Engineer: The target is a YCII-related domain-containing protein from Pseudomonadota, possibly just one domain of it: MQFLALYTADSMGPPDAEHMKKMGALIDKQKKAGKLISTGGLKLRDKNGLRIRQKNGAATIENGGAAWAGATGWALLQAETREELVADVKEFLAVAGDGVSEVIEISDAPPEMKS

The starting antibody Fv is: VH: QVQLQQSGAELVKPGASVKLSCKASGYTFTNYLMYWVKQRPGQGLEWIGEIYPKNGDTNFNEKFKSKATLTVDKSSSTAYMQLSSLTSEDSAVYYCTRGLYFRYWGQGTLVTVSA VL: DIQMTQSPASLSVSVGETVTITCRASENIKGMVAWYQQKQGKSPQLLVYAADILKDGVPSRFSGSGSGTQYSLKINSLQSEDFGSYYCQHTWDLPLTFGGGTKLEIK

The predicted pose of the binder on its target:
């Protein structure tokens, strides 16, 4: 099973060098354990996000604003069970600090079978 | 299903070397760290080190860094641990294990060092 | 190195009793604890990981708990197949270290 995880920290304090080193070691460990496929940062949506909506065949674009603040990190995870996924996310949060990981299972069926 | 099949018991003389094997099946060998653990009779468990088969990266418990050498053969999905300059302190059961939290264990290889 | 202090070293108990085994880490390990059972002559087997997550197939009479530096494995209504040795282990940092073990014997 594969999952998309989005991380939002409770506070935006500056990271220190030891925290960044520990996070790098965790990323390497989880990749080598077959748990982490890929990961990265996200720019804040209030400055760098947009929404594109289609309604009645017409598209509109909304640029970001303060109400769109959200996750600053993402990860593509895999686990054989939901319990293993929870353990892997607990390990991430132990290093990352207080915050929220929103985790959503990714469909592995072709889009035409799923829509 | 994941299986780790270890080589048979070894009776060796002090000062010699021994090479233990751990053949993996049921998963993609190169994608997961392989760990090695020592257990002396009537004593607890000690982590020796780990190897990432894809590129040969290792980490060791400092206690074992000069004692153990970890290698892999990717074509046969087999991990190896060589123990050098054997003493009676090296008489133990040695396990290979895979996964975070050591989910999968080999059956163990008994090494006896005797004059 | 993080030291795991496990207690008791041994217990003699009867079938049906409830047992608690404890581990203290020398520093905060953020719930990164596993528990193993080892029966005589066999490999260790994972019971609990991430402090409180039960491995699939392990009976629900086993449970893990704890936070910070203090962690426990509890066995409710002990069965005859539960006798053996138990080990805690942290996975917070390298080197990985185990507790000294608890030998659980029939009374």
């Amino acid at each position: 099973m594969q999952f998309l995880a989005l991380y939002t920290a409770d506070s935006m304090g500056p990271p220190d060098a030891e925290h960044m080193k520990k996070m790098g070691a965790l990323i390497d460990k989880q990749k080598k354990a077959g748990k982490l496929i890929s990961t990265g940062g996200l720019k804040l949506r209030d400055k760098n996000g947009l929404r594109i909506r289609q309604k009645n065949g017409a598209a509109t674009i909304e640029n970001g604003g303060a109400a769109w603040a959200g996750a600053t990190g993402w990860a593509l995870l895999q686990a054989e069970t939901r319990e293993e996924l929870v353990a892997d996310v607990k390990e991430f949060l132990a290093v990352a600090g207080d915050g929220v990981s929103e985790v959503i299972e990714i469909s592995d069926a072709p889009p035409e079978m799923k829509s | 299903q994941v299986q780790l099949q270890q080589s048979g018991a070894e009776l060796v003389k002090p000062g010699a070397s021994v090479k233990l094997s751990c053949k993996a099946s049921g998963y993609t060998f190169t994608n997961y760290l392989m760990y090695w653990v020592k257990q002396r009779p009537g004593q607890g468990l000690e982590w020796i080190g780990e190897i990432y088969p894809k590129n040969g990266d290792t980490n060791f418990n400092e206690k074992f860094k000069s004692k153990a050498t970890l290698t892999v053969d990717k074509s046969s999905s087999t991990a190896y641990m060589q123990l050098s300059s054997l003493t009676s302190e090296d008489s133990a059961v040695y396990y290979c294990t895979r996964g975070l939290y050591f989910r999968y264990w080999g059956q163990g290889t008994l090494v006896t060092v005797s004059a | 190195d993080i030291q795991m202090t496990q207690s008791p070293a041994s217990l003699s108990v009867s079938v049906g009793e409830t047992v608690t085994i404890t581990c203290r880490a020398s520093e905060n390990i953020k719930g990164m604890v596993a528990w193993y059972q080892q029966k005589q002559g066999k490999s260790p087997q994972l019971l609990v990981y991430a402090a409180d997550i039960l491995k699939d197939g392990v009976p629900s009479r086993f449970s893990g708990s704890g936070s910070g530096t203090q962690y426990s494995l509890k066995i409710n209504s002990l069965q005859s197949e539960d006798f053996g040795s138990y080990y805690c282990q942290h996975t917070w940092d390298l080197p990985l270290t185990f507790g000294g073990g608890t030998k659980l014997e029939i009374k």

Analyst: All structures and binding effects here, however plausible, are computed rather than measured.

Engineer: With each chain numbered sequentially, H: for heavy, L: for light and no prefix for the target, what about L:Thr91 to Ile and L:Trp92 to Ile in CDR-L3?

Analyst: Their backbones hydrogen-bond to Lys29 and Lys22 respectively, and the tryptophan lies against Lys22, Ala94 and Val95. Predicted affinity is far lower, with no reliable pose. Two branched side chains may fit this loop poorly.

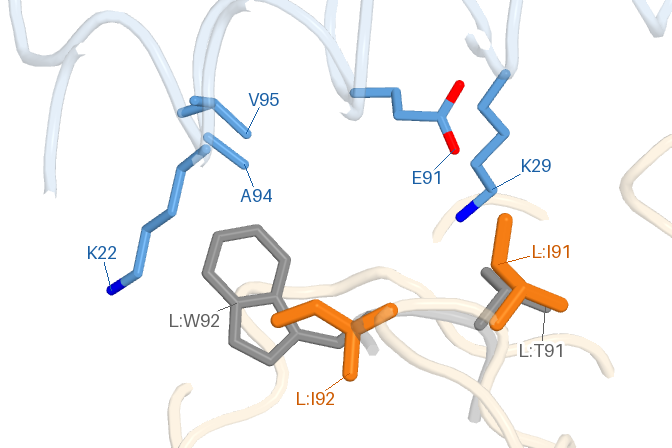
L:Thr91 to Ile and L:Trp92 to Ile near Lys22, Lys29 and Val95, with old side chains gray, new ones orange and target residues blue. Only one of the repeated predictions is pictured each time, with dashes for its possible hydrogen bonds; the text goes by what most predictions agree on, which may be fewer bonds.

Engineer: And H:Leu100 to Phe, L:Ala50 to Gly and L:Asp93 to Phe?

Analyst: The CDR-H3 leucine touches Lys29, Ala33 and Lys35. The CDR-L2 alanine touches Ala87 and bonds to Lys90 through its backbone, while the aspartate pairs with Lys22. This variant scores far below the start. Its placement is uncertain, so crowding and the lost charge are only guesses.

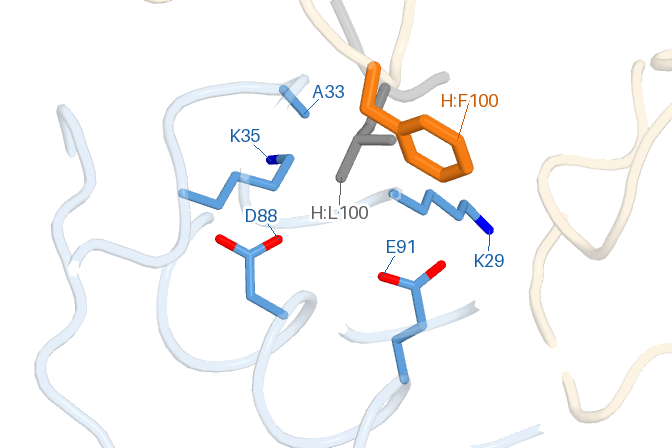
H:Leu100 to Phe near Lys29, Ala33 and Lys35.

Engineer: How about H:Asn31 to Arg, H:Tyr104 to His and L:Trp92 to Phe?

Analyst: The CDR-H1 asparagine only grazes Lys31 through Gly34, the CDR-H3 tyrosine hydrogen-bonds to Glu80, and the tryptophan covers Lys22, Ala94 and Val95. The change is expected to reduce affinity sharply. No dependable pose emerges to explain it, and the start remains the working design.

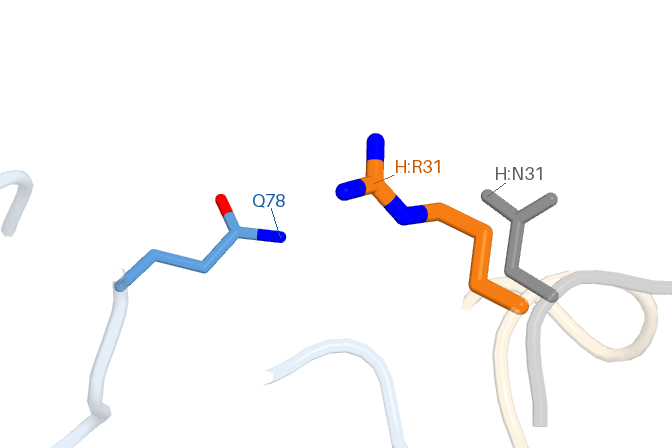
H:Asn31 to Arg with Gln78.

Engineer: What of H:Asn55 to Asp, H:Arg103 to Lys and L:Tyr49 to Met?

Analyst: The CDR-H2 asparagine has no lasting contact, and the CDR-H3 arginine pairs with Glu84. The framework tyrosine rests on Glu84 and Ala87, bonding to the Glu84 backbone. The variant scores far above the start and becomes the working design. H:Lys103 bridges both Glu80 and Glu84, L:Met49 extends its packing to Glu83, and H:Asp55 stays clear. A flexible side chain beside a well-placed positive charge may suit this acidic patch.

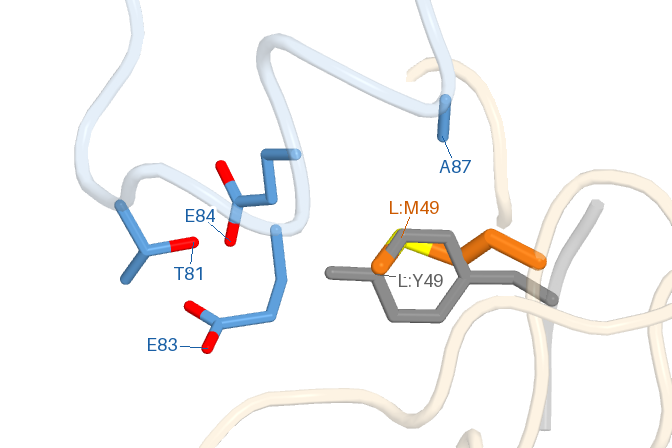
L:Tyr49 to Met against Glu83, Glu84 and Ala87.

Engineer: What follows from H:Leu100 to Thr, H:Tyr101 to Arg and L:Met32 to Phe?

Analyst: The leucine meets Lys29, Ala33 and Lys35, and its tyrosine neighbor packs against Ala87 and bonds to its backbone. The CDR-L1 methionine touches Lys90, Glu91 and Ala94. Predicted affinity is higher, so all three carry forward. H:Thr100 keeps the same partners, H:Arg101 adds salt bridges to Asp88 and Glu91, and L:Phe32 covers Leu26, Glu91 and Val95. Charge pairing and nonpolar packing probably outweigh the arginine's closeness to Lys35.

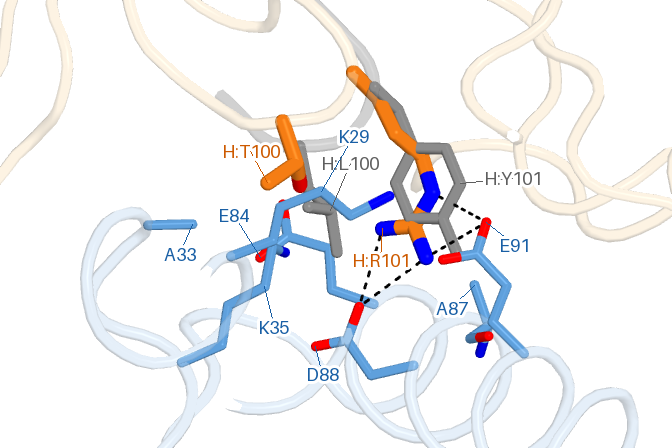
H:Leu100 to Thr and H:Tyr101 to Arg among Lys35, Asp88 and Glu91.

Engineer: Suppose we revert two positions, L:Phe32 to Met and L:Met49 to Tyr?

Analyst: The phenylalanine spans Leu26, Glu91 and Val95, and the methionine spans Glu83, Glu84 and Ala87. Reverting is predicted to destabilize the complex greatly. L:Tyr49 regains its hydrogen bond, but L:Met32 touches only Glu91, which H:Arg101 no longer pairs with. The recovered bond apparently cannot offset those losses.

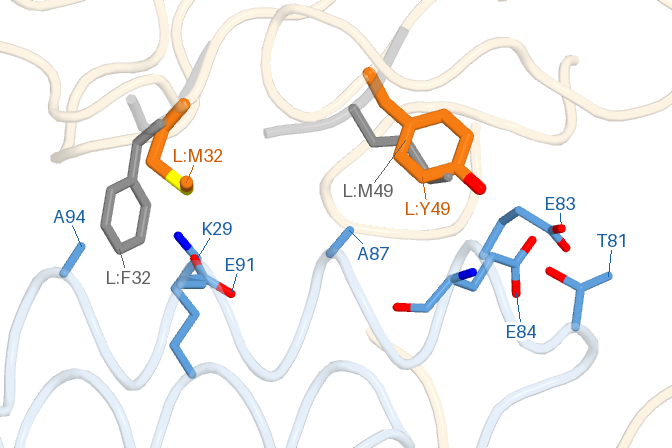
L:Phe32 to Met and L:Met49 to Tyr near Glu84, Ala87 and Glu91.

Engineer: And H:Thr100 to Ser with L:Leu54 to Ile?

Analyst: The threonine sits against Lys29, Ala33 and Lys35, while the CDR-L2 leucine just brushes Glu83. Predicted affinity is essentially unchanged, and the working design stays. H:Ser100 trades packing for a hydrogen bond to Lys35, perhaps an even exchange, and L:Ile54 remains peripheral.

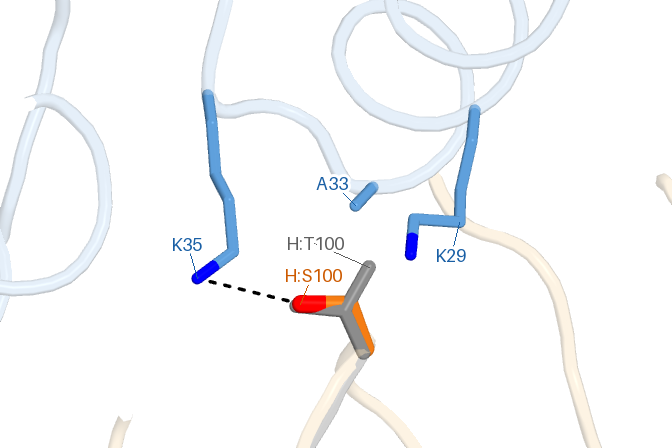
H:Thr100 to Ser beside Lys29, Ala33 and Lys35.

Engineer: What about H:Tyr32 to His and L:Thr91 to Tyr?

Analyst: The CDR-H1 tyrosine lies on Ala33 and Gly34, and the threonine's backbone bonds to Lys29. This pair is expected to enhance affinity and joins the working design. H:His32 hydrogen-bonds to the Ala33 backbone, while L:Tyr91 both packs against and bonds to Glu91. These polar rings seem to compensate for packing lost at H:Thr100, though their shares cannot be separated.

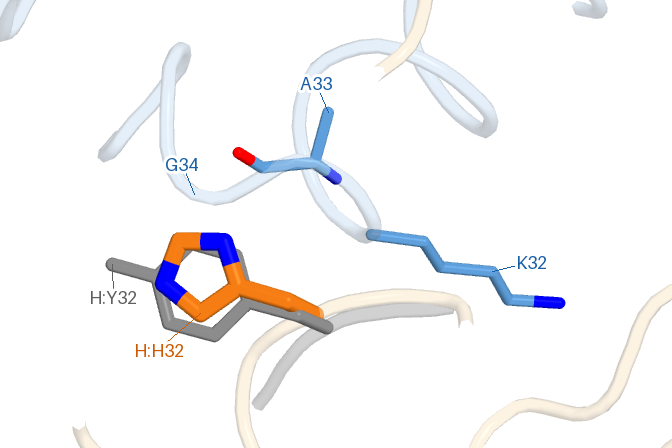
H:Tyr32 to His by Lys32, Ala33 and Gly34.

Engineer: How do H:Leu33 to Phe, H:Arg98 to Tyr and L:Ile53 to Thr fare?

Analyst: The CDR-H1 leucine touches Lys29 and Lys32, sharing a backbone hydrogen bond with the latter. The CDR-H3 arginine pairs with Glu80, and the CDR-L2 isoleucine covers Glu83, Val86, Ala87 and Lys90. The variant scores below the working design. H:Phe33 keeps only Lys32 packing, H:Tyr98 disengages, and L:Thr53 bonds to Lys90 but leaves Val86. The lost salt bridge and thinner packing are plausible causes.

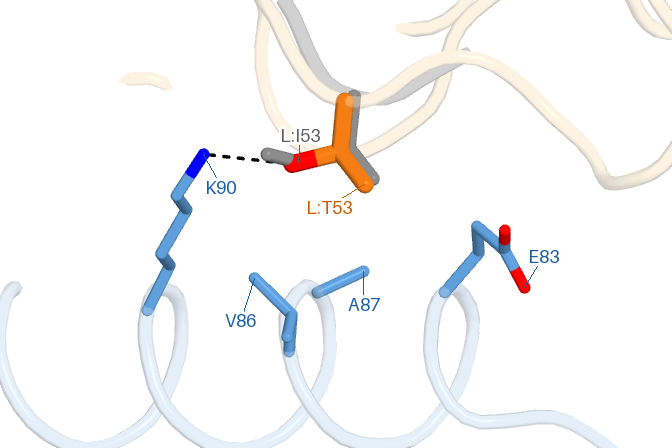
L:Ile53 to Thr over Glu83, Val86, Ala87 and Lys90.

Engineer: Consider H:Arg101 to Tyr, L:Phe32 to Met and L:Trp92 to Phe.

Analyst: The arginine bridges Asp88 and Glu91, the phenylalanine reaches Leu26, Glu91 and Val95, and the tryptophan touches Lys22 and Val95. Predicted affinity is lower. H:Tyr101 offers Asp88 a neutral hydrogen bond, L:Met32 retains only Glu91, and L:Phe92 hardly meets the target. Giving up both salt bridges and the cover over Val95 probably hurts.

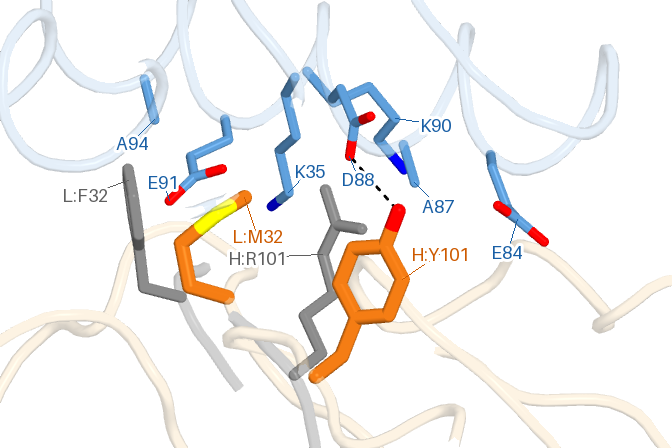
H:Arg101 to Tyr and L:Phe32 to Met around Asp88 and Glu91.

Engineer: What happens with H:Arg98 to Asn, L:Ala50 to Tyr and L:Ile53 to Trp?

Analyst: The arginine pairs with Glu80. The alanine fits against Ala87 and Glu91, its backbone bonding to Lys90, and the isoleucine lies along the same helix. The variant scores far below the working design and has no trustworthy pose. Two large rings may crowd the helix just as a charge pair disappears.

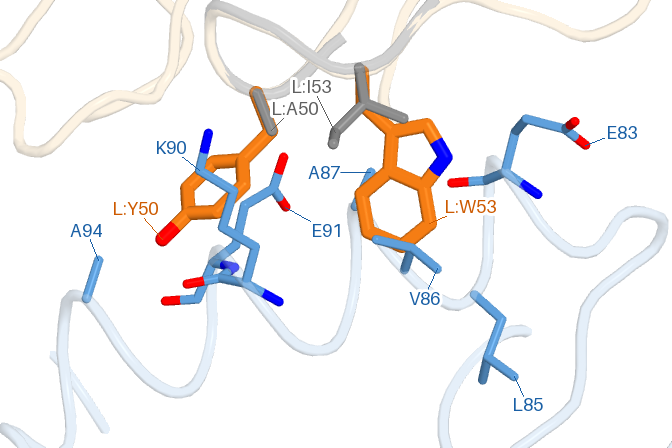
L:Ala50 to Tyr and L:Ile53 to Trp, overlaid on the working design's pose, near Val86, Ala87 and Lys90.

Engineer: And H:Tyr104 to His, L:Ile53 to Trp and L:Asp56 to Asn?

Analyst: The tyrosine packs against and bonds to Glu80, the isoleucine covers Glu83, Val86, Ala87 and Lys90, and the CDR-L2 aspartate touches Thr81 near the like-charged Glu83. These mutations are expected to reduce affinity greatly. H:His104 keeps only the bond, and L:Asn56 shifts to Glu83. L:Trp53 bonds to the Glu83 backbone but loses Lys90, as does the L:Ala50 backbone. Bulk may displace the loop, though the contacts only partly explain so large a drop.

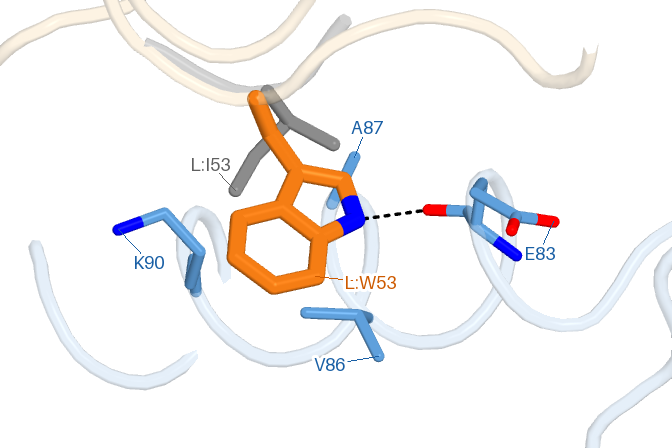
L:Ile53 to Trp beside Glu83, Val86, Ala87 and Lys90.

Engineer: What about L:Phe32 to Met with L:Asp52 to Asn?

Analyst: The ring contacts Leu26, Glu91 and Val95, and the CDR-L2 aspartate forms a salt bridge with Lys90. The pair is predicted to destabilize the complex. L:Met32 again misses Leu26 and Val95, and L:Asn52 holds Lys90 by a hydrogen bond alone. Either loss could account for it.

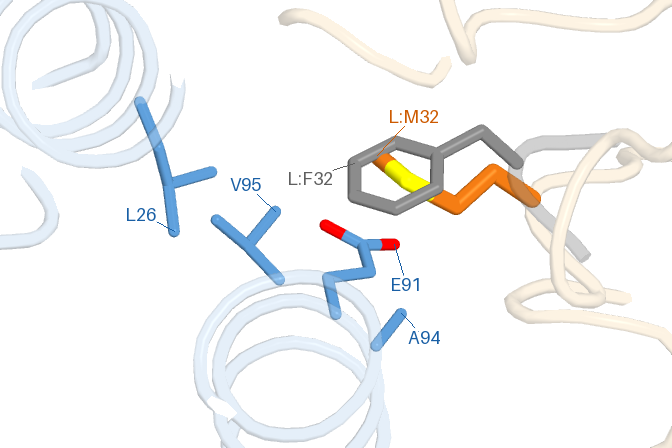
L:Phe32 to Met near Leu26, Glu91 and Val95.

Engineer: Take H:Tyr52 to Thr, L:Lys30 to Trp and L:Trp92 to Asp.

Analyst: The CDR-H2 tyrosine rests on Lys32, the CDR-L1 lysine skims Ala94, and the tryptophan lies on Lys22 and Val95. Predicted affinity comes out lower. L:Trp30 reaches Glu18, His19, Lys22 and Val95, and L:Asp92 pairs with Lys22. However, H:Thr52 scarcely reaches Lys32 and H:His32 releases Ala33, so the heavy chain's looser grip may outweigh those gains.

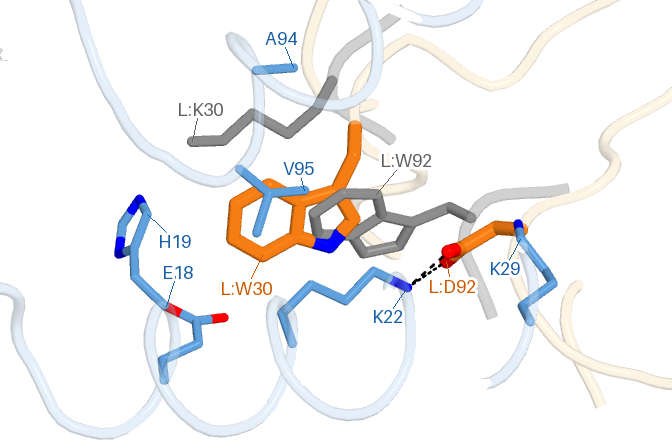
L:Lys30 to Trp and L:Trp92 to Asp near His19, Lys22 and Val95.

Engineer: What if we combine H:Arg101 to Tyr, L:Phe32 to Met and L:Met49 to Tyr?

Analyst: These now hold Asp88 and Glu91, Leu26 and Val95, and Glu83, Glu84 and Ala87, respectively. Restoring the starting residues scores below the working design. The tyrosines bond to Asp88 and the Glu84 backbone, but L:Met32 meets only Lys90 and Glu91, and H:Glu50 loses its pairing with Lys29. Neutral bonds seem a poor substitute for the lost charges and packing.

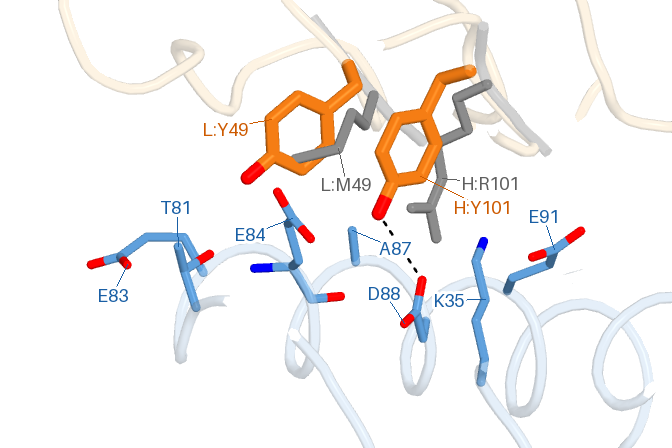
H:Arg101 to Tyr and L:Met49 to Tyr along Glu84, Ala87 and Asp88.

Engineer: And H:Glu50 to Trp, L:Lys30 to Leu and L:Trp92 to Asp?

Analyst: The CDR-H2 glutamate pairs with Lys29, the lysine skims Ala94, and the tryptophan covers Lys22 and Val95. Predicted affinity is much lower. L:Leu30 touches Lys22 and L:Asp92 pairs with it, but neither replaces the packing on Val95. H:Trp50 only grazes Lys32, and leaving Lys29 without its acidic partner is probably costly.

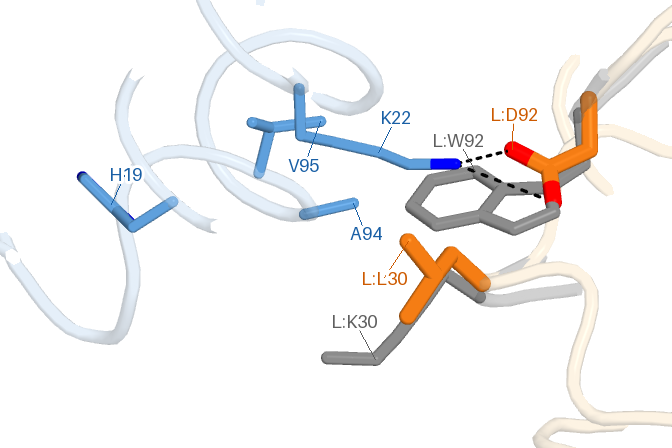
L:Lys30 to Leu and L:Trp92 to Asp near Lys22 and Val95.

Engineer: Which design comes out best?

Analyst: The working design carrying H:His32, H:Asp55, H:Thr100, H:Arg101, H:Lys103, L:Phe32, L:Met49 and L:Tyr91. It scores far above the start, with a confidently predicted interface: VH: QVQLQQSGAELVKPGASVKLSCKASGYTFTNHLMYWVKQRPGQGLEWIGEIYPKDGDTNFNEKFKSKATLTVDKSSSTAYMQLSSLTSEDSAVYYCTRGTRFKYWGQGTLVTVSA VL: DIQMTQSPASLSVSVGETVTITCRASENIKGFVAWYQQKQGKSPQLLVMAADILKDGVPSRFSGSGSGTQYSLKINSLQSEDFGSYYCQHYWDLPLTFGGGTKLEIK

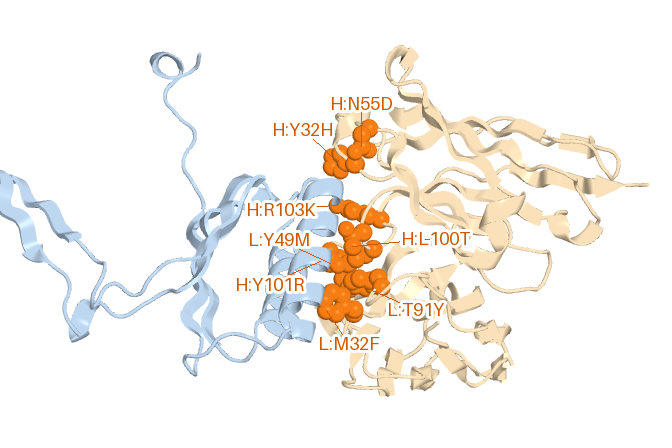
The whole complex, with the target pale blue, the binder pale orange and side chains that differ from the start as orange spheres.

Engineer: What does this target want from a binder?

Analyst: The predictions favor matched charges across two helices and nearby loops. H:Arg98, H:Arg101 and H:Lys103 meet Glu80, Glu84, Asp88 and Glu91, while H:Glu50, H:Asp57 and L:Asp52 meet Lys29, Lys32 and Lys90. They favor aromatic cover from L:Phe32 and L:Trp92 around Val95, and from H:Tyr52 on Lys32. Rings that hydrogen-bond suit H:32, H:104 and L:91, compact or flexible nonpolar side chains suit L:49, L:50 and L:53, and small polar ones fit H:100.

They disfavor removing those charge pairs, shrinking those aromatics or putting large rings at L:50 and L:53. Since every variant combines mutations, each single-position preference remains an inference.